Side-chain swaps in a minibinder against a GYD domain-containing protein

The target was a GYD domain-containing protein from Nisaea sp.

Target sequence: MGVYILRAKWGPEAFKGVLANPADRRGPVEKLMAANKLTLRDMFYSPDRRETVMICEGHYDDVTAYTMIGFATGAFQDTTIENLISTEAMTAAMVSAQKRASAYSAPNEDEIDRILLEE

Starting binder sequence: SRREAIITRLAGQAQKYVMFGPDVEDADRIVDLLERLQDEDLSDEEFNATADEINSIFEEGEKRQ

Backbone model:
């Protein structure tokens, strides 16, 4: 299970249907993602980048399949998937890195510095 | 299976419709119908009727665009 940000580029004619009947699309998108084993956390548009931005949870394989189907139907023309981690998970990674860094054995110059600083 | 192939194709077309289709209430309906297609207890007649309703919504949307 992971958290992902999807950035999906609009095509030049993406909004032709929408302009005839503008409405909030979050609801149907959230339901469709749920049917594909994904939980939609939030959804935004970036008009400056001409993108729909979706933050979701799920398995990476399911996110990948979702974007592939979107390409096949023309829903998305250029989509990126970026894995995100929580502040808690990042803190755990920092602690792990700290332990590994303290075990690092550097050339003699670094060893001397380490001894001087730790005392 | 034939049902899985049909469901996969309709789910893909639904992604385009929920984002850019001309009728948001039909978008919501399509998702409900897709969930119904997942019910393994549907008869072939019920499955086909449900899939036909989804396709009818897609076809109407294509005519509007």
């Amino acid at each position: 299970m992971g958290v992902y940000i999807l950035r999906a580029k609009w095509g030049p004619e993406a909004f032709k249907g929408v302009l005839a009947n503008p409405a909030d699309r979050r609801g149907p998108v959230e339901k469709l993602m749920a049917a594909n084993k994904l939980t939609l956390r939030d959804m935004f548009y970036s008009p400056d980048r001409r993108e729909t931005v979706m933050i979701c949870e799920g398995h990476y394989d399911d996110v990948t399949a979702y974007t592939m189907i979107g390409f096949a139907t023309g829903a998305f023309q250029d989509t990126t998937i970026e894995n995100l981690i929580s502040t808690e998970a990042m803190t755990a990674a920092m602690v792990s890195a700290q332990k590994r860094a303290s075990a690092y054995s550097a050339p003699n110059e670094d060893e001397i510095d380490r001894i001087l600083l730790e005392e | 299976s034939r049902r899985e192939a049909i469901i996969t194709r309709l789910a893909g077309q639904a992604q385009k419709y929920v984002m850019f289709g001309p009728d948001v209430e039909d978008a919501d309906r399509i998702v409900d119908l897709l969930e119904r297609l997942q019910d393994e207890d549907l008869s072939d007649e019920e499955f086909n009727a449900t899939a036909d309703e989804i396709n009818s919504i897609f076809e109407e949307g294509e005519k509007r665009q």

Every structure and binding outcome here was predicted by computation, and nothing was measured.

A quick pass on Q13N predicted no real change in binding. Binder Q13, in the first helix, only grazed target T73, and the shorter asparagine did the same, so the position seemed to contribute little. The starting design remained the current lead.

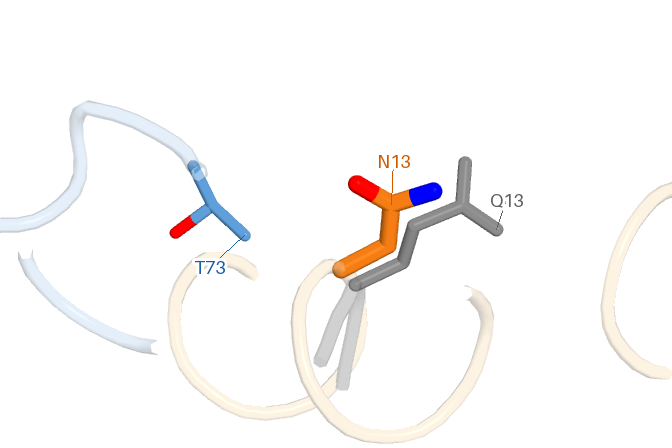
Q13N beside target T73, with the old side chain in gray, the new one in orange and target residues in blue. The close-ups each come from a single predicted structure, whose polar contacts are dashed; the description keeps to bonds found in a majority of the models.

The A14L variant lost predicted affinity. Binder A14, in the first helix, had rested against target L32, whereas the leucine version could not be placed reliably on the target. There may have been too little room for the larger side chain. The swap was dropped.

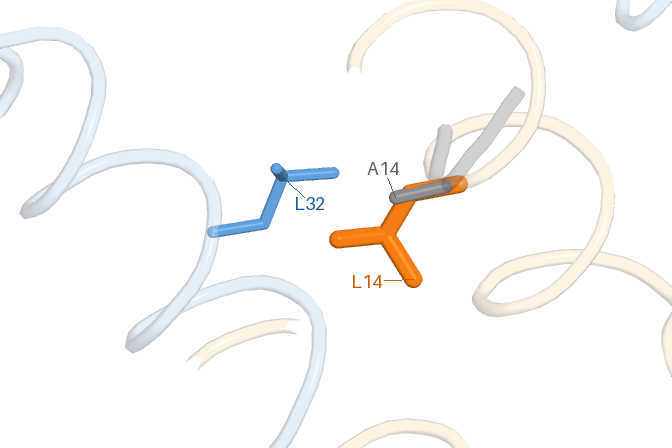
A14L with target L32.

Carrying V31K/D32W, the binder was predicted to be weaker than the current lead. In its second helix, V31 had touched target K31 and L32, and D32 had formed a salt bridge with target K31. The candidate had no dependable docked structure and was dropped. Adding a positive charge near that lysine and removing its acidic partner were both plausible costs, but could not be separated.

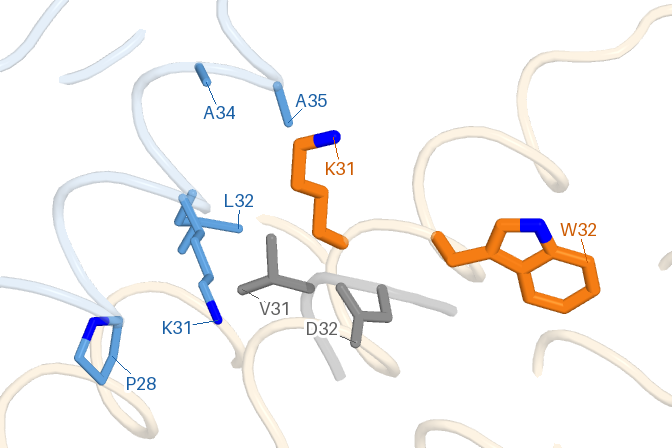
V31K/D32W with target P28, K31, L32, A34 and A35.

Next came K16A, which was modelled to bind about as tightly as the current lead. Binder K16, in the first helix, lay against target A75, and alanine preserved the contact. The lysine's long chain and charge therefore appeared dispensable, but the lead was unchanged.

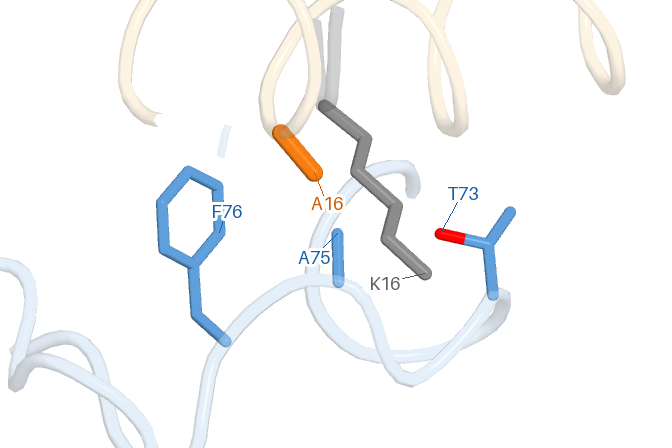
K16A with target T73, A75 and F76.

A quick pass on Q15M/K16E suggested a neutral effect on predicted binding. Binder Q15, in the first helix, had nestled against target L32, Y66 and I69 while hydrogen bonding to the backbone of Y66 and G70. Methionine gave up those bonds, kept the nonpolar contacts and reached target F76, perhaps an even trade. Binder E16 still met target A75, while binder M19 lost touch with target M43. Neither swap was kept.

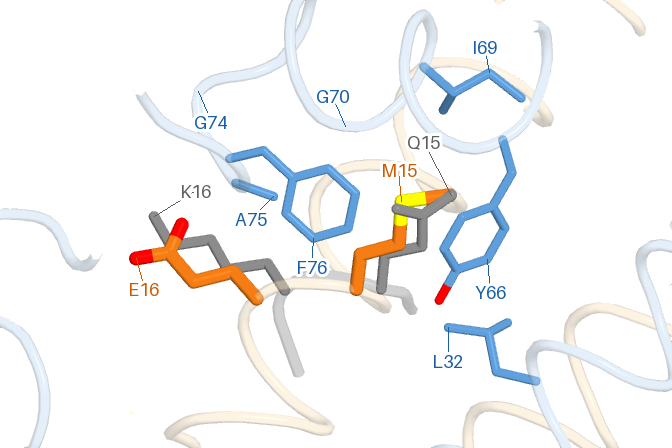
Q15M/K16E with target L32, Y66, I69, G70, G74, A75 and F76.

The V18E variant lost a great deal of predicted affinity. Binder V18, in the first helix, had sat against target P28, V29 and L32, and with glutamate no trustworthy complex emerged. Burying a carboxylate among these nonpolar side chains would probably cost hydration with nothing to repay it. Valine stayed.

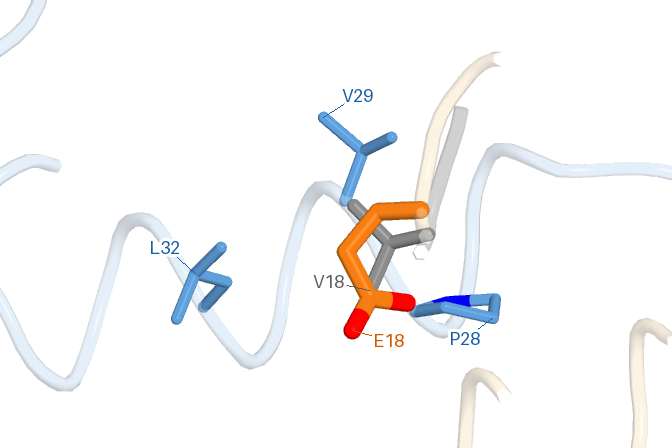
V18E with target P28, V29 and L32.

Carrying Q15D/D32L, the binder was expected to be weaker than the current lead, and its placement on the target was uncertain. Aspartate brought a short, charged side chain to where binder Q15 had met target L32, Y66 and I69. Leucine could not replace the salt bridge from binder D32 to target K31. Either might have caused the loss, and both were discarded.

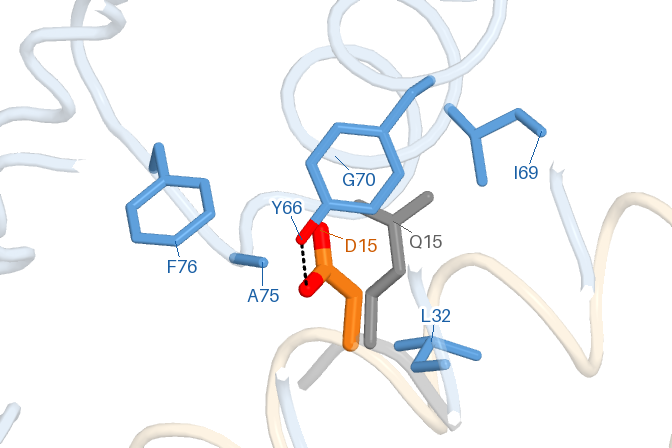
Q15D with target L32, Y66, I69, G70, A75 and F76.

With V31A under evaluation, the model gave a tighter binder than the current lead. Binder V31 had touched target K31 and L32, while alanine touched P28 and K31. Binder A11 gained target A35, binder M19 shifted from target M43 to M54, and binder F20 formed a backbone hydrogen bond with target F15. Binder P22 and V24 lost their links to target N21 and P28, respectively. The smaller side chain seemed to let the helices settle differently, and this candidate became the current lead.

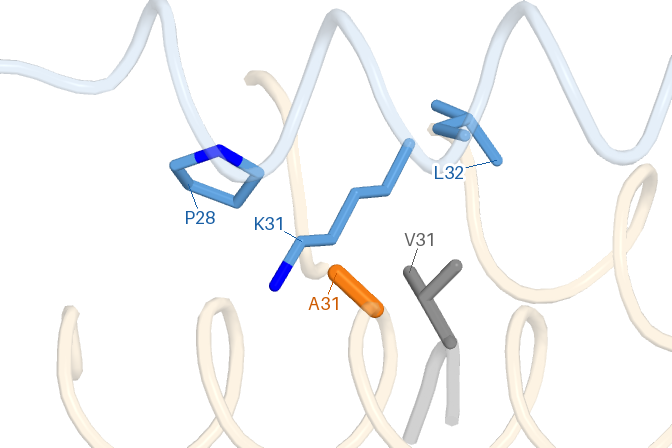
V31A with target P28, K31 and L32.

A quick pass on V24T/D28E showed little difference in predicted binding. Early in the second helix, binder V24 had touched target A23, and threonine added N21. The longer glutamate leaned on target P28, which binder D28 had only brushed. However, binder F20 lost its hold on target F15, and binder P22 left target G17. Gains and losses may have cancelled, and the lead stayed as it was.

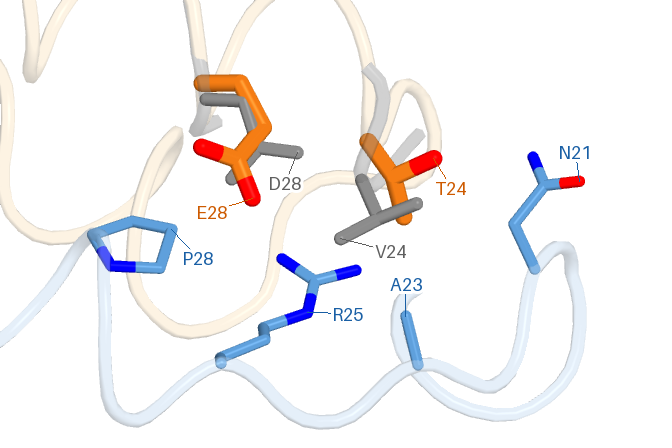
V24T/D28E with target N21, A23, R25 and P28.

The D32E variant lost predicted affinity. Binder D32 had formed a salt bridge with target K31, but glutamate scarcely reached that lysine despite having the same charge. A new salt bridge from binder E4 to target K37 and a contact from binder I7 to target A35 did not compensate. Aspartate's length apparently suited the geometry better, and it was retained.

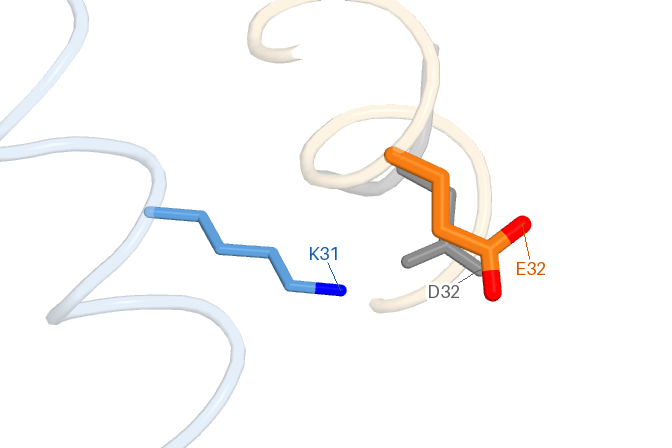
D32E with target K31.

Carrying V18I/E35M, the binder was predicted to be far weaker than the current lead. Isoleucine kept binder V18's contacts with target P28, V29 and L32 and its backbone hydrogen bond to R25. In the second helix, methionine touched target K31 and A34 but forfeited binder E35's salt bridge to K31. Binder D28 picked up a bridge to that lysine, and binder A11 left target A35. Crowding at position 18 or the lost charge at 35 could have been responsible, and neither swap was kept.

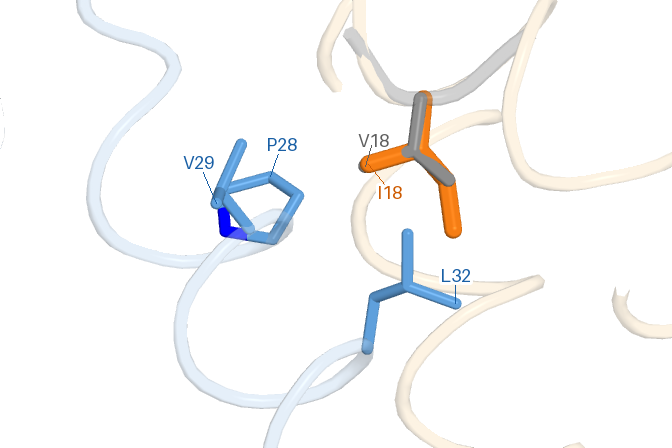
V18I with target P28, V29 and L32.

When D28E was evaluated alone, the modelled binder was looser than the current lead. Where binder D28 had only skimmed target P28, glutamate rested on it and formed a salt bridge with target K31. Other contacts appeared too, but binder A11 left target A35, binder A31 left target P28, and binder F20 lost its backbone bond to target F15. The local gain may have come at the expense of the wider fit, and the candidate was set aside.

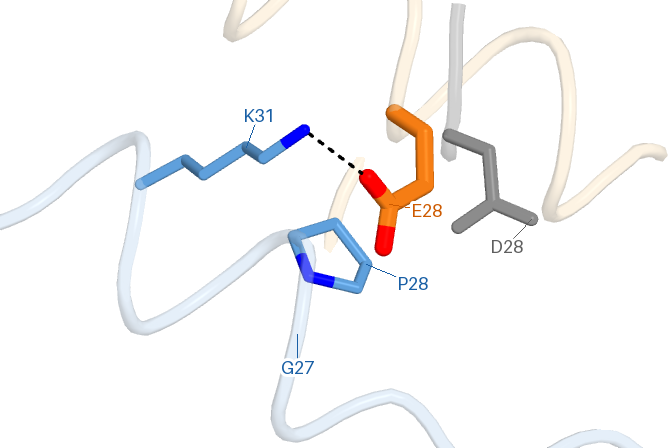
D28E with target G27, P28 and K31.

A quick pass on Q15I/D28E predicted improved binding. Isoleucine surrendered binder Q15's hydrogen bonds to the backbone of target Y66 and G70, kept L32, Y66 and F76, and added I69. Binder E28 rested on target P28, binder A11 gained a backbone hydrogen bond to target N36, and binder V24 reached target N21. Since D28E alone had been unfavorable on the same lead, the gain pointed to Q15I, whose branched nonpolar side chain probably fitted this greasy pocket well. The candidate, with both swaps, became the current lead.

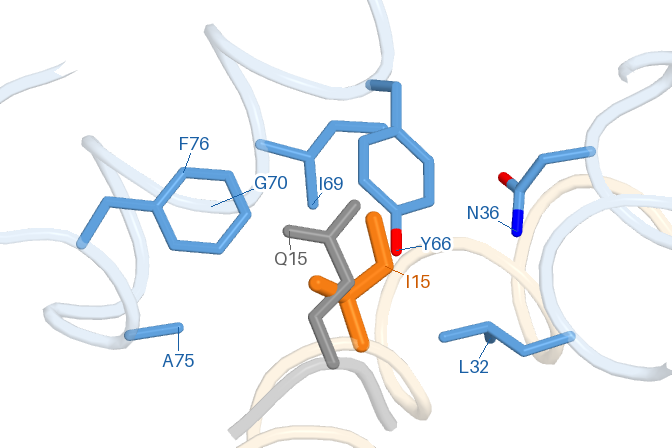
Q15I with target L32, N36, Y66, I69, G70, A75 and F76.

The A14V variant suffered a large drop in predicted affinity. Alanine and valine both only grazed target L32, so the local contact did not explain it. Elsewhere, binder A11 lost target A35 and N36, and binder M19 lost target Y66, although binder G12, I15 and Y17 made new contacts. Together with A14L, this suggested that extra bulk here disturbed the seating of the first helix. Alanine stayed.

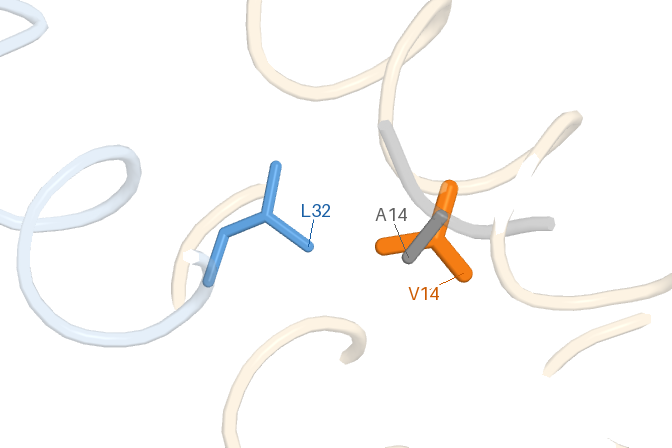
A14V with target L32.

Carrying A31V, which restored the starting residue, the binder was expected to be much weaker than the current lead. Valine traded alanine's contact with target P28 for L32, while still touching target K31. As with A14V, binder A11 came away from target A35 and N36, and binder M19 from target Y66. This supported the idea that a small residue here allowed a better overall fit, and alanine was kept.

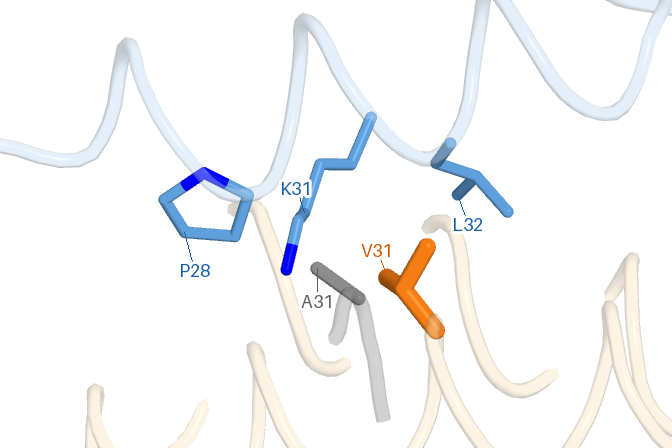
A31V with target P28, K31 and L32.

With V24T under evaluation, the model gave a tighter binder than the current lead. Binder V24 had simply touched target N21 and A23. The similarly sized threonine kept A23 and hydrogen bonded to the backbone of N21, a likely source of the gain. That bond had not appeared in the neutral V24T/D28E candidate, so it may have depended on the surrounding fit. This candidate became the current lead.

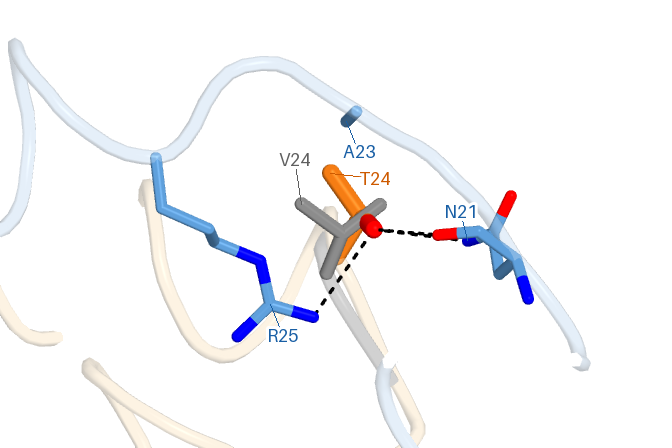
V24T with target N21, A23 and R25.

The best design overall carried Q15I/V24T/D28E/V31A. It was predicted to bind far better than the starting design, with a confidently modelled interface.

Final binder sequence: SRREAIITRLAGQAIKYVMFGPDTEDAERIADLLERLQDEDLSDEEFNATADEINSIFEEGEKRQ

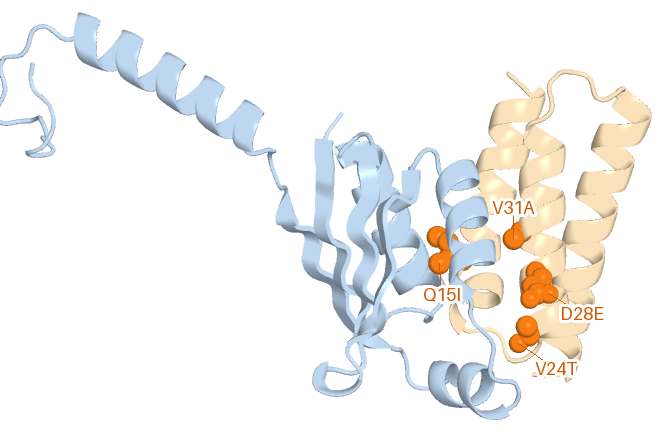
The whole final complex, with the target in pale blue, the binder in pale orange and side chains that differ from the start as orange spheres.

For this target, the predictions favored a nonpolar core on the binder's first helix. Binder I15 fitted against target L32, Y66, I69 and F76, and binder V18 covered target P28, V29 and L32. Binder M19 reached target L32, T52, M54, Y66 and F76, while binder F20 met target W10, A14, A75 and F76, though neither was varied. Candidates with an acid at binder position 15 or 18 fared poorly, whereas positions 13 and 16 tolerated the swaps tried.

Around that core, the predictions favored alanine at binder positions 14 and 31, and threonine at 24 to bond with the backbone of target N21. They also favored keeping binder D32 and E35 paired with target K31, although only D32 was changed on its own. Binder E28 was carried along without evidence that it helped by itself. The changes to avoid, by these predictions, were extra bulk at 14 or 31, charge in the nonpolar core, and even a modest lengthening of the acid at 32.